The starting design here is an antibody Fv, a heavy and a light variable domain, placed against a DUF6894 family protein from Phyllobacterium. Every structure and every verdict below is computed: a structure prediction model supplies both the poses and the rankings, and no assay has tested them. Whether any of these antibodies binds in reality is unknown.

Target sequence: MPSFRFEFHEGTKNNDITVEFIDHEAALAEAKRAAGKMLVDSAIDPAEWLIRVYNDSEELIGTIFRNDLLNG

Starting antibody, heavy then light: VH: EVQLVESGGGLVQPGGSLRLSCAASGFNLFFNPIHWVRQAPGKGLEWVGAILRFFDSTNYADSVKGRFTISADTSKNTAYLQMNSLRAEDTAVYYCARLESSRRDQWRFYWGQGTLVTVSS VL: DIQMTQSPSSLSASVGDRVTITCRASQVIDKYLAWYQQKPGKAPKLLIYAGSNLQSGVPSRFSGSGSGTDFTLTISSLQPEDFATYYCQQQRSLPVTFGQGTKVEIK

In silico complex, binder last:
């Protein structure tokens, strides 16, 4: 399965995680689901986080913003 | 500043249970994998398992699978290692470690100071 | 599982000596390897990541080399504070695994 790199931003901090998914649609769907769960868990809800998703060629395939999940 | 503080170690009889805590500060454990690694007295390092809360992913070493459970309370920024059916060979210093990765090939582990678990009659 | 074999198990050397520790993986791990220093009663301290990258704050006398299955940690001029046990760790696949350790004693 192809690998996808998830780049987490929370203010000045970031971390990267590489995980395999069947395709980029599956990777983005899971990122949105997991980020939505994070919003329900209010203890870890920094005001200005975002998640960037890259494929194994380092191409940006999607960005998930906190506000995108709040507005639907 | 990144910190990891293990606690909950102690003396326990074989067959007993113990829960270890890994309190994290300076980073959000929801986005950062937390690993548990143990070291028996006078021995080397042995990986126990890991959790990544973001994907609800847990992984365990075969030697502990079915007996140990890793979980996290994101409201407290704390990971837990629940150890059941303890055996003498589980006696070790238990470390928690944060995995920081800027790319797949640049994994860096940052370690706590450890907590001692002694399993003895 | 990927087994890591370190050599030697222990060594004794004088201040100023060049010290070489080797680590061999049972399978190709590319550059997914780290080196740690551990002193008694302390957590492991990262020295080298991704085979050859020096961690910030680690003295330049430490270096790592190798890729594939064979890796080397070198201390170019041994110092008294380098008395410790050194471990390699493969990070290619779970479970992550460690070498058995190399104890470095200062004469």
């Amino acid at each position: 399965m192809p690998s996808f790199r998830f780049e987490f931003h929370e203010g000045t901090k970031n971390n990267d995680i590489t995980v395999e998914f069947i395709d980029h649609e599956a990777a983005l769907a899971e990122a949105k689901r997991a980020a939505g769960k994070m919003l329900v868990d209010s203890a870890i809800d920094p005001a200005e986080w975002l998640i960037r998703v890259y494929n194994d060629s380092e191409e940006l395939i999607g960005t998930i913003f906190r506000n995108d999940l709040l507005n639907g | 500043e990144v910190q990891l503080v293990e606690s909950g170690g102690g003396l326990v009889q074989p067959g007993g249970s113990l829960r270890l805590s890994c309190a994290a500060s300076g980073f959000n454990l929801f986005f950062n994998p937390i690993h548990w690694v143990r070291q028996a007295p006078g021995k080397g390092l042995e990986w126990v398992g890991a959790i990544l809360r973001f994907f609800d992913s847990t992984n365990y070493a075969d030697s502990v699978k079915g007996r140990f459970t890793i979980s996290a309370d994101t409201s407290k920024n704390t990971a837990y290692l629940q150890m059941n059916s303890l055996r003498a060979e589980d006696t070790a210093v238990y470390y928690c470690a944060r995995l920081e990765s800027s790319r797949r090939d640049q994994w860096r582990f940052y370690w706590g100071q450890g907590t001692l678990v002694t399993v003895s009659s | 599982d990927i087994q890591m074999t370190q050599s030697p198990s222990s060594l004794s050397a004088s201040v100023g000596d060049r010290v070489t520790i080797t680590c061999r993986a049972s399978q190709v791990i590319d550059k997914y390897l780290a080196w740690y220093q551990q002193k008694p009663g302390k957590a492991p301290k990262l020295l080298i990541y991704a085979g050859s990258n020096l961690q910030s704050g680690v003295p330049s006398r430490f270096s790592g080399s190798g890729s594939g299955t064979d890796f080397t940690l070198t201390i170019s001029s041994l110092q008294p504070e380098d008395f410790a046990t050194y471990y390699c760790q493969q990070q290619r696949s779970l479970p992550v695994t460690f070498g058995q350790g190399t104890k470095v004693e200062i004469k």

Residues are numbered sequentially along each chain, so antibody numbers may differ from the usual schemes. The modelled interface belongs to the heavy chain. In its second loop, CDR-H2, heavy Phe54 sits on target Phe8, Ala31, Ala34 and Ile51, while heavy Phe55 fills a pocket lined by target Phe6, Val19, Phe21 and Glu30. Beside them, heavy Asp56 pairs with target Lys37. CDR-H1 lays heavy Phe30 and Phe31 against target Met38, and CDR-H3 reaches target Asn15, Asp16 and Glu58. This design is the first template; a mutant that ranks above the template replaces it.

The first mutant carries serine 101 to glutamine in heavy CDR-H3. Ser101 uses its backbone to hydrogen-bond target Asn15 and Asp16, and its short side chain adds little. Against the target, the Gln101 form is predicted to perform far better than the template. The backbone bonds stay, and the longer side chain now packs on target Asp16 and Ile17 and hydrogen-bonds Thr18. The likely reason is reach: glutamine brings a polar group to a spot serine cannot span. Gln101 is carried forward.

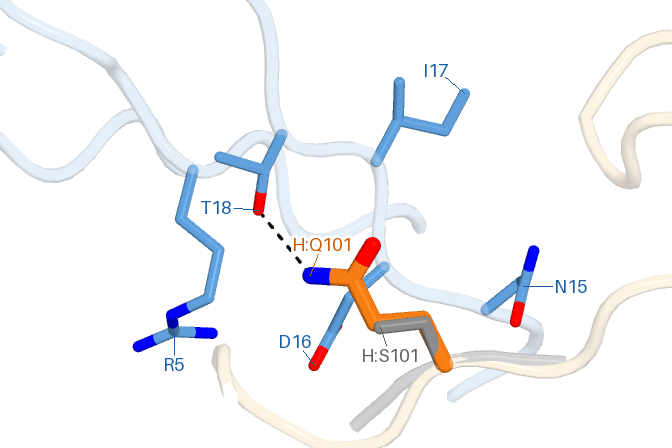
Serine 101 to glutamine in the heavy chain, old side chain gray and new one orange, with target Asn15, Asp16, Ile17 and Thr18 among the residues in blue. Dashes in these pictures mark polar contacts in a single prediction; the description keeps to bonds found in a majority of the models.

Next come four heavy-chain substitutions together: phenylalanine 31 to leucine, glutamate 100 to leucine, arginine 103 to glutamine and arginine 104 to aspartate. Phe31 packs on target Phe8, Glu10, Asn14 and Met38; Glu100 only grazes Asn15; Arg103 bonds Asp16 through its backbone; Arg104 forms a salt bridge with target Glu58. For this variant, predicted affinity for the target falls far below the template's. The model no longer settles on a reliable placement, so no new contacts can be read. Aspartate at 104 would put negative charge near Glu58, a plausible part of the loss, though the four changes can't be separated. The template stays.

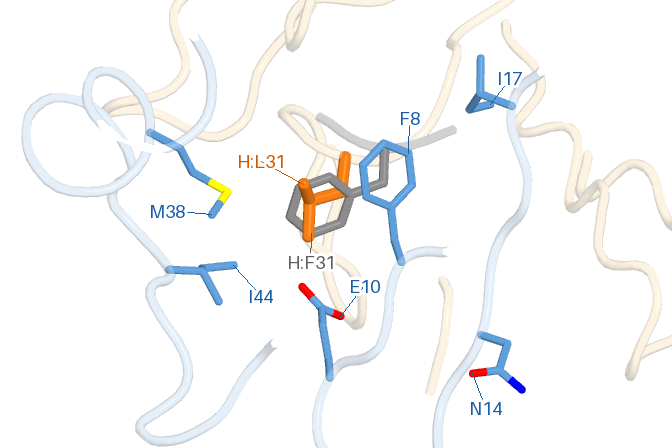
Phenylalanine 31 to leucine in the heavy chain, near target Phe8, Glu10, Asn14 and Met38.

Another foursome follows in the heavy chain: asparagine 28 to glycine, phenylalanine 31 to tyrosine, phenylalanine 54 to isoleucine and leucine 99 to isoleucine. Asn28 hydrogen-bonds target Glu10 and packs on Ile44, Phe31 covers Phe8 and Met38, Phe54 lies on Ala34, Ala35 and Ile51, and Leu99 lightly grazes Asn15. The mutant is annotated as probably a worse binder than the template. The pose shifts. Tyr31 gains a hydrogen bond to Glu10 and Ile54 still finds Phe8, Ala34 and Met38, but Gly28 has no steady contact. Losing the Asn28 side chain may contribute; the bundle hides which change matters most. The template stays.

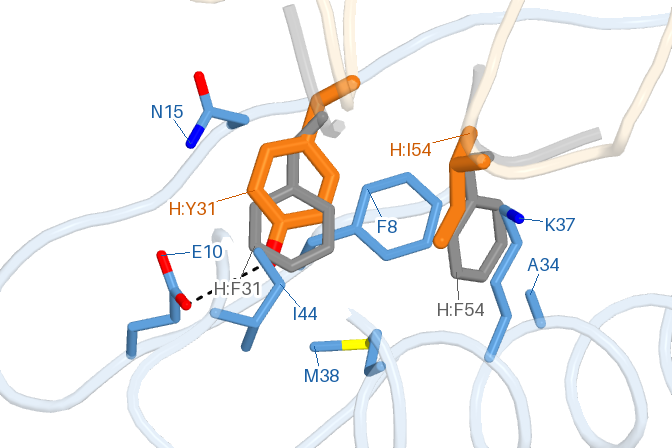
Phenylalanine 31 to tyrosine and phenylalanine 54 to isoleucine in the heavy chain, with target Phe8, Glu10, Ala34 and Met38.

Now three neighbors in heavy CDR-H1 all become threonine: phenylalanine 31, asparagine 32 and proline 33. In the template Phe31 packs on target Phe8 and Met38, Asn32 hydrogen-bonds Asn14 and Asn15, and Pro33 lies at the edge of Asn15. If these substitutions are applied to the binder, binding is predicted to go up. Thr31 keeps Phe8 and hydrogen-bonds Glu10, while Thr32 and Thr33 do little directly. Elsewhere, heavy Phe54 gains target Met38 and heavy Arg53 pairs with Asp41. Smaller side chains may leave the neighboring phenylalanines more room, but the three threonines can't be credited separately. This triple mutant becomes the template.

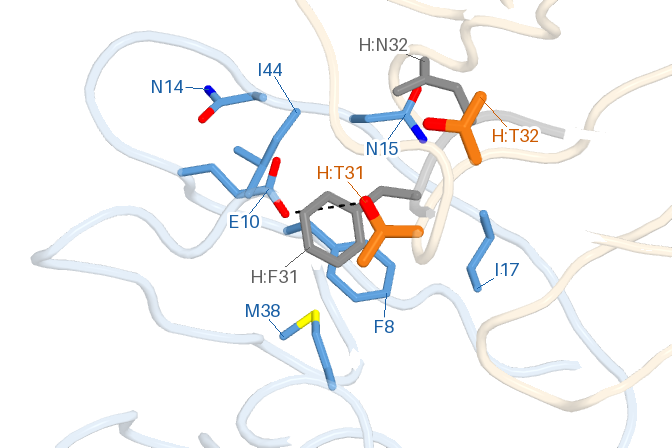
Phenylalanine 31 to threonine and asparagine 32 to threonine in the heavy chain, with target Phe8, Glu10, Asn14, Asn15 and Met38.

The next mutant combines threonine 31 to valine, leucine 52 to methionine and leucine 99 to aspartate, all heavy. Thr31 packs on target Phe8 and hydrogen-bonds Glu10, Leu52 in CDR-H2 packs on Ile17, and Leu99 in CDR-H3 is only marginally near Asn15. Against the template, this combination likely loses on binding, and by a wide margin. Val31 still packs on Phe8 and Met52 on Ile17, but the bond to Glu10 is gone and heavy Phe55 loses its hold on target Ala31 and Ala34. Valine has no hydroxyl to replace threonine's, which may explain part of the drop. The template stays.

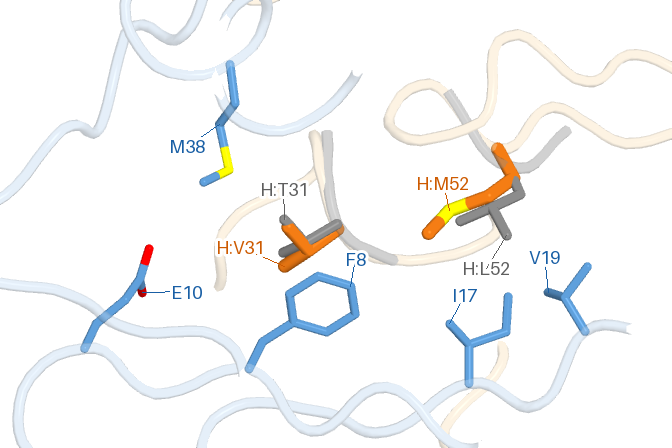
Threonine 31 to valine and leucine 52 to methionine in the heavy chain, with target Phe8, Glu10, Ile17 and Met38.

A single substitution follows: leucine 52 to asparagine in heavy CDR-H2, where the leucine packs on target Ile17. Judged against the template, Asn52 is predicted to confer much diminished binding to the target. Asn52 still packs on Ile17, and heavy Thr31 and Arg98 even gain hydrogen bonds to target Asn15, while heavy Asn28 loses Glu10 and heavy Phe30 loses Lys37. With gains and losses this mixed, the contacts don't really explain so large a fall. The template stays.

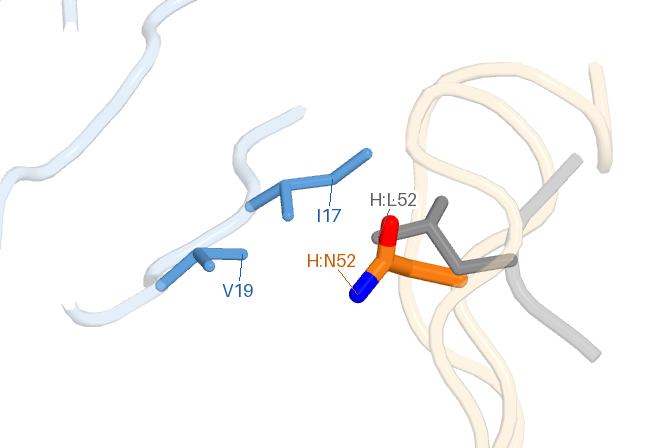
Leucine 52 to asparagine in the heavy chain, with target Ile17 and Val19.

Three heavy substitutions come next: glycine 26 to serine, phenylalanine 55 to leucine and aspartate 56 to asparagine. Gly26 merely skirts target Lys13. Phe55 fills the pocket formed by Phe6, Ile17, Val19, Phe21 and the helix residues Glu30, Ala31 and Ala34, and Asp56 forms a salt bridge with Lys37. Against the target, this triple mutant is predicted to perform far worse than the template. Its placement is too uncertain to show new contacts. Asparagine is neutral, so it cannot keep the charge pairing with Lys37, a reasonable but unproven share of the loss. The template stays.

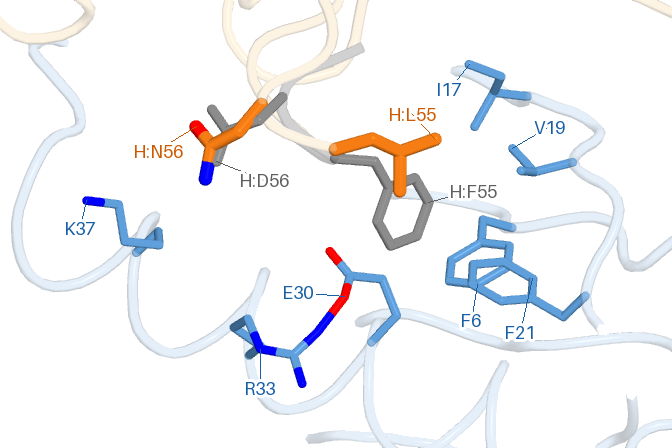
Phenylalanine 55 to leucine and aspartate 56 to asparagine in the heavy chain, with target Phe6, Val19, Phe21, Glu30 and Lys37.

The following mutant changes phenylalanine 30 to histidine, phenylalanine 54 to tyrosine, glutamate 100 to lysine and arginine 104 to lysine, all heavy. Phe30 packs on target Lys37 and Met38; Phe54 rests on Phe8, Ala31, Ala34, Ala35, Met38 and Ile51; Glu100 hardly meets Asn15; Arg104 pairs with Glu58. For this variant, predicted affinity for the target falls steeply relative to the template. No dependable pose emerges. Histidine and tyrosine both bring polarity to greasy surfaces, which may hurt, though the blame can't be divided. The template stays.

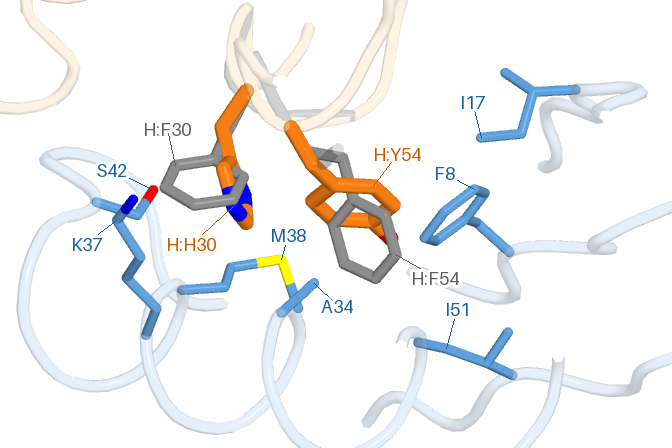
Phenylalanine 54 to tyrosine and phenylalanine 30 to histidine in the heavy chain, the variant laid onto the earlier design's pose, with target Phe8, Ala34, Lys37, Met38 and Ile51.

Phenylalanine 54 to glycine now joins arginine 98 to tryptophan, leucine 99 to proline and arginine 103 to serine, again all heavy. Phe54 covers the same helix alanines, Phe8, Met38 and Ile51; Arg98 and Leu99 make slight contact with target Asn15; Arg103 bonds Asp16 through its backbone. This mutant is annotated as probably a much worse binder than the template. The model cannot place it reliably. Glycine offers no side chain to cover that hydrophobic patch, a likely contributor among four simultaneous changes. The template stays.

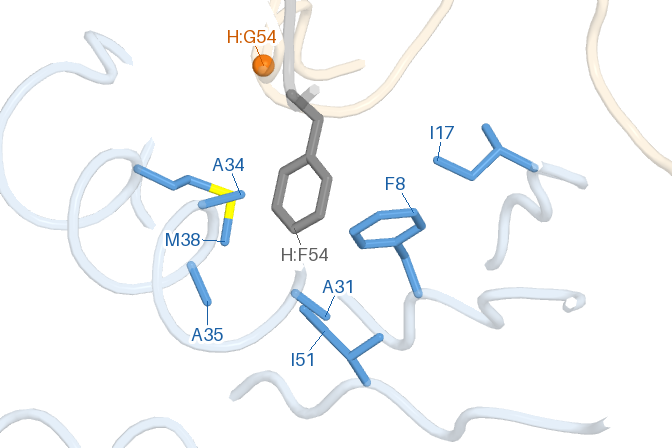
Phenylalanine 54 to glycine in the heavy chain, the variant laid onto the earlier design's pose, with target Phe8, Ala31, Ala34, Ala35, Met38 and Ile51.

Leucine 52 to asparagine returns, this time with heavy serine 57 to glutamine, heavy arginine 104 to lysine and light glutamine 91 to leucine. Leu52 packs on target Ile17, while heavy Ser57 and light Gln91 have no steady contact. Arg104 forms a salt bridge with target Glu58 but also lies near the like-charged Arg5. If these four substitutions are applied to the binder, binding is predicted to go up. Asn52 keeps Ile17, Gln57 reaches Val19, and Lys104 forms a salt bridge with target Asp56 and a backbone hydrogen bond to Glu58. Easing the crowding of positive charge near Arg5 may help. Asn52 fared badly alone, so its effect seems to depend on its partners, and none can be singled out. This mutant becomes the template.

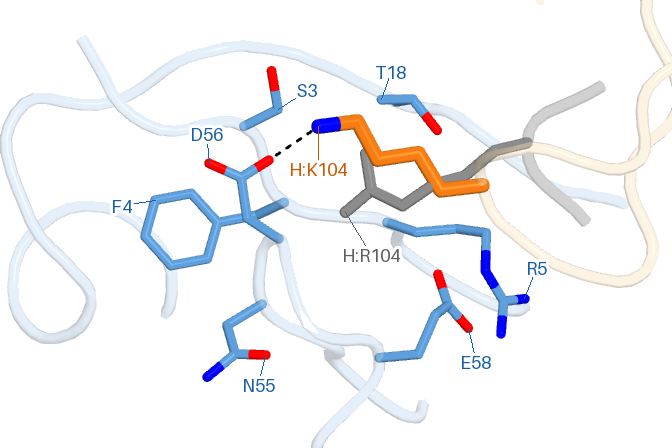
Arginine 104 to lysine in the heavy chain, with target Ser3, Arg5, Asp56 and Glu58.

Threonine 31 to isoleucine in heavy CDR-H1 is tried alone. In the current template Thr31 packs on target Phe8, Asn15 and Met38 and hydrogen-bonds Asn15. Against the template, Ile31 likely loses on binding. It still packs on Phe8 and Asn15, but the hydrogen bond and the Met38 contact vanish, and heavy Phe54 lets go of Met38 too. Isoleucine lacks a hydroxyl, so the lost polar contact is a likely reason. The template stays.

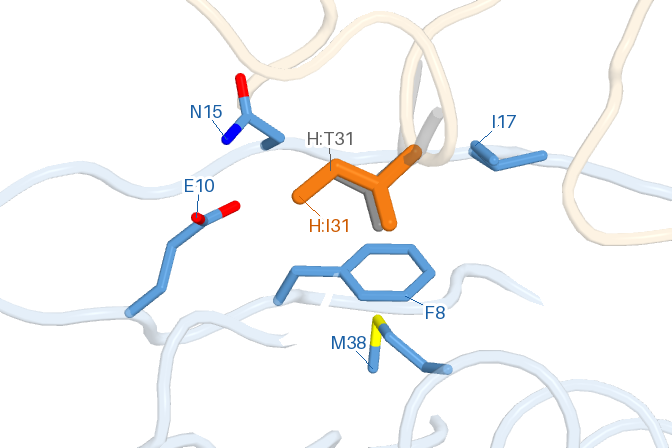
Threonine 31 to isoleucine in the heavy chain, with target Phe8, Asn15 and Met38.

Position 31 changes again, threonine to proline, with phenylalanine 55 to tryptophan and arginine 98 to glutamine, all heavy. Thr31 hydrogen-bonds target Asn15, Phe55 occupies the pocket around Phe6, Val19 and Phe21, and the Arg98 side chain hydrogen-bonds Asn14 and Asn15. Judged against the template, the combination is predicted to confer far weaker binding to the target. Its pose is unreliable. Tryptophan is bulkier than phenylalanine and may overfill the pocket, but the other two changes could matter as much. The template stays.

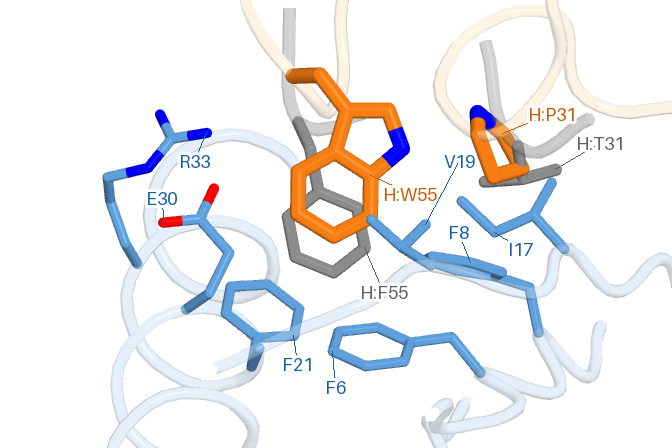
Phenylalanine 55 to tryptophan and threonine 31 to proline in the heavy chain, with target Phe6, Phe8, Val19, Phe21 and Glu30.

Four heavy substitutions now strike the aromatic cluster and its charged neighbor: phenylalanine 30 to glycine, phenylalanine 54 to tyrosine, phenylalanine 55 to serine and aspartate 56 to glycine. Phe30 packs on target Lys37, Met38 and Ile44, Phe54 spans the helix alanines and Phe8, Phe55 fills its pocket, and Asp56 pairs with Lys37. Against the target, this form is predicted to perform far worse than the template. No trustworthy placement remains. Much of the hydrophobic surface is stripped away at once, which probably matters, with no way to rank the four. The template stays.

The next heavy-chain set is phenylalanine 30 to leucine, threonine 32 to glutamate, aspartate 56 to asparagine and arginine 103 to leucine. Phe30 packs on target Lys37, Met38 and Ile44, Thr32 on Asn15 and Arg103 on Glu58, while Asp56 holds Lys37. For this variant, predicted affinity for the target drops far below the template's. Here the pose can be read: Leu30 keeps only Met38, Glu32 gains a hydrogen bond to Asn15, and Asn56 and Leu103 lose steady contact. Removing charge at 56 fits the lost salt bridge, but the changes remain entangled. The template stays.

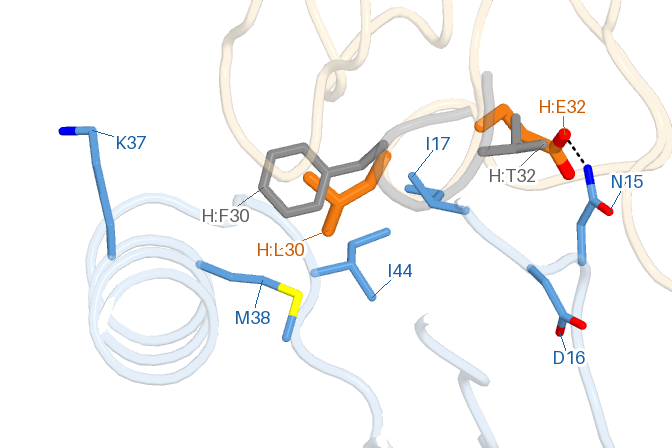
Phenylalanine 30 to leucine and threonine 32 to glutamate in the heavy chain, with target Asn15, Lys37, Met38 and Ile44.

Tryptophan 107 to glutamine, near the end of heavy CDR-H3, is a lone substitution at a residue without steady target contact. The mutant is annotated as probably a neutral change relative to the template. Gln107 comes only marginally close to target Thr18. A side chain that contributes little to the interface plausibly costs little to replace. The template stays.

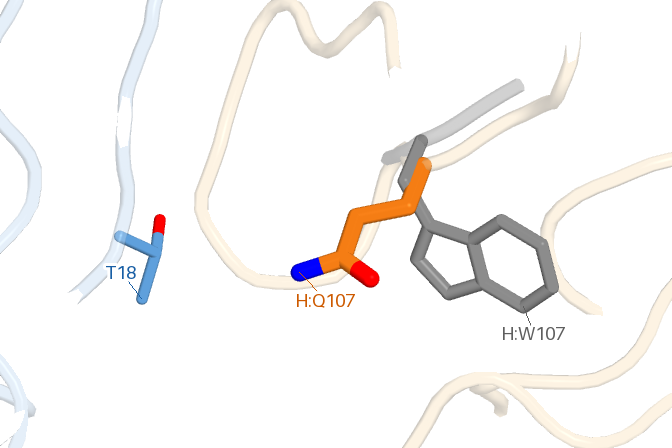
Tryptophan 107 to glutamine in the heavy chain, with target Thr18.

The same substitution reappears with glutamate 100 to valine and glutamine 106 to serine, also in heavy CDR-H3. None of the three original residues holds the target steadily in the template. If this set is applied to the binder, binding is predicted to stay about flat. Val100 and Ser106 make no steady contact either, and Gln107 just reaches Thr18. Heavy Thr31 loses its packing on target Asn15 and heavy Gln57 its packing on Val19, apparently without much consequence. These positions seem to lie outside the working interface. The template stays.

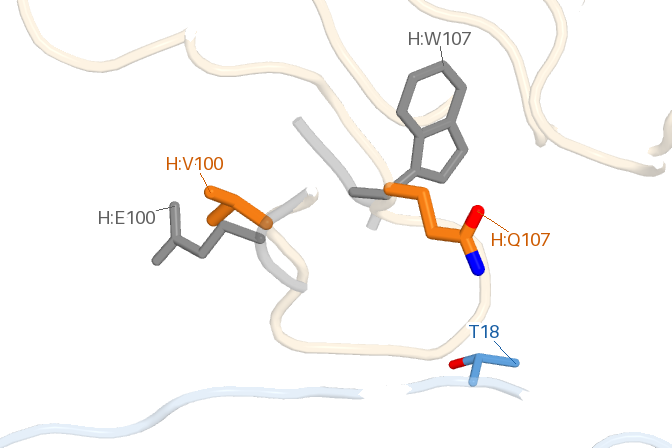
Tryptophan 107 to glutamine and glutamate 100 to valine in the heavy chain, with target Thr18.

Threonine 32 to phenylalanine in heavy CDR-H1 stands alone. Thr32 packs on target Asn15. Against the template, Phe32 likely loses on binding, and heavily. It still packs on Asn15, and heavy Arg53 gains a salt bridge with target Asp41, but heavy Phe30 loses both Lys37 and Ile44. The much larger ring probably disturbs the loop around it. The template stays.

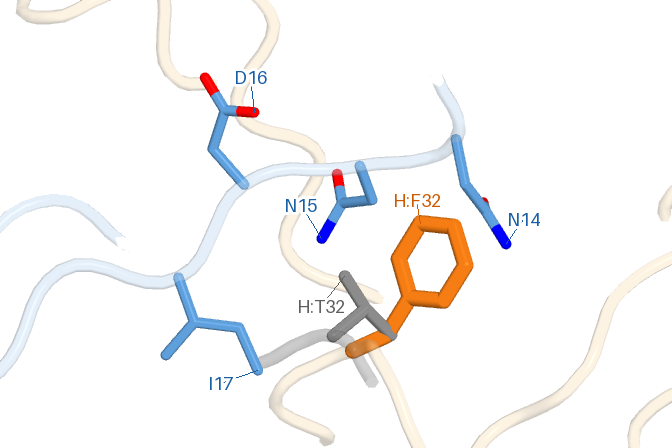
Threonine 32 to phenylalanine in the heavy chain, with target Asn14, Asn15, Asp16 and Ile17.

Arginine 53 to asparagine, in heavy CDR-H2, is also made alone. Arg53 hydrogen-bonds target Lys37 through its backbone. Judged against the template, Asn53 is predicted to confer much diminished binding to the target. It now has only a faint contact with Lys37, and heavy Gln101 loses target Arg5 and Lys13, though heavy Asn28 gains Glu10. The lost contacts agree with the direction of the change, but they don't clearly explain its size. The template stays.

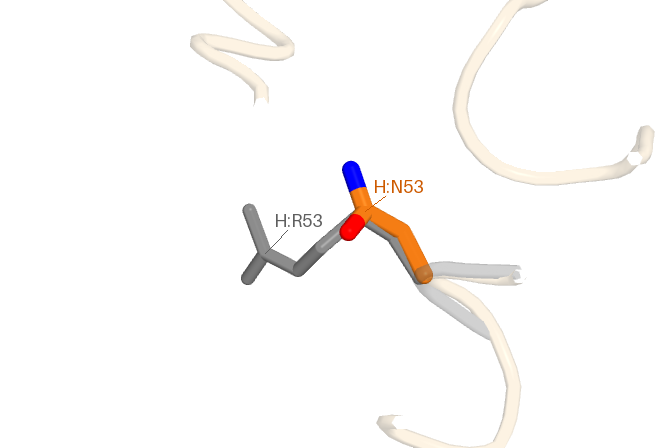
Arginine 53 to asparagine in the heavy chain, with no target residue close enough to be drawn.

The overall best is therefore the mutant that brought in Asn52, Gln57 and Lys104 in the heavy chain and Leu91 in the light chain, on top of Gln101 and the three threonines at 31 to 33. It is predicted to be far better than the starting design, with a confidently modelled interface.

Final antibody, heavy then light: VH: EVQLVESGGGLVQPGGSLRLSCAASGFNLFTTTIHWVRQAPGKGLEWVGAINRFFDQTNYADSVKGRFTISADTSKNTAYLQMNSLRAEDTAVYYCARLEQSRKDQWRFYWGQGTLVTVSS VL: DIQMTQSPSSLSASVGDRVTITCRASQVIDKYLAWYQQKPGKAPKLLIYAGSNLQSGVPSRFSGSGSGTDFTLTISSLQPEDFATYYCQQLRSLPVTFGQGTKVEIK

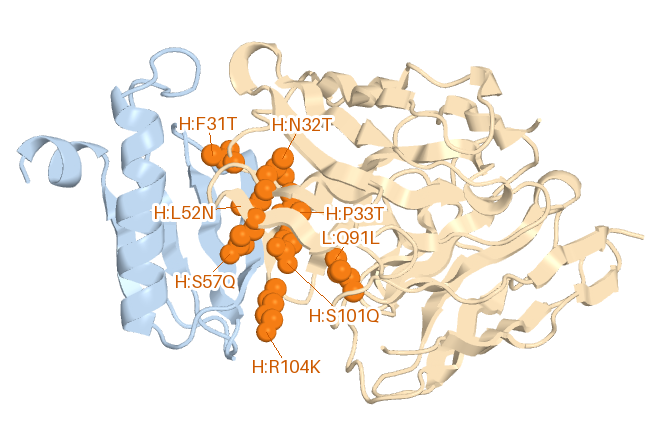
The whole final complex, target pale blue and antibody pale orange, with the side chains that differ from the start as orange spheres.

What does this target want from a binder? The predictions favor a hydrophobic, aromatic center in heavy CDR-H2. Phe54 covers target Phe8, Ala31, Ala34, Ala35, Met38 and Ile51, and Phe55 fills the pocket of Phe6, Ile17, Val19 and Phe21. Every replacement tried at either position sits in a losing mutant, whether smaller, more polar or, at 55, larger. All came with other changes, so the case is consistent rather than proven. Phe30, which leans on Lys37, Met38 and Ile44, carries the same advice and the same doubt.

Next to that center, the predictions favor a negative charge at heavy 56 to meet target Lys37; asparagine and glycine appear only in losing combinations. Arg53 is worth keeping, since asparagine loses heavily there on its own.

In CDR-H1, small and polar looks best around target Asn15. At 31, threonine outranks isoleucine in a direct swap, and at 32 it far outranks phenylalanine. In CDR-H3, a long polar side chain at 101 has the clearest support of all, because glutamine alone brings a large predicted gain by reaching Ile17 and Thr18. A positive charge at 104 suits target Asp56 and Glu58, although lysine there appears in both a winning and a losing set.

Position 52 calls for caution: asparagine loses badly alone yet belongs to the best design, so it should be judged only with its partners. Heavy 107 tolerates glutamine and looks free to serve other goals. What the predictions advise against is trimming or adding polarity to the phenylalanine cluster, neutralizing Asp56, or crowding position 32 with a large ring.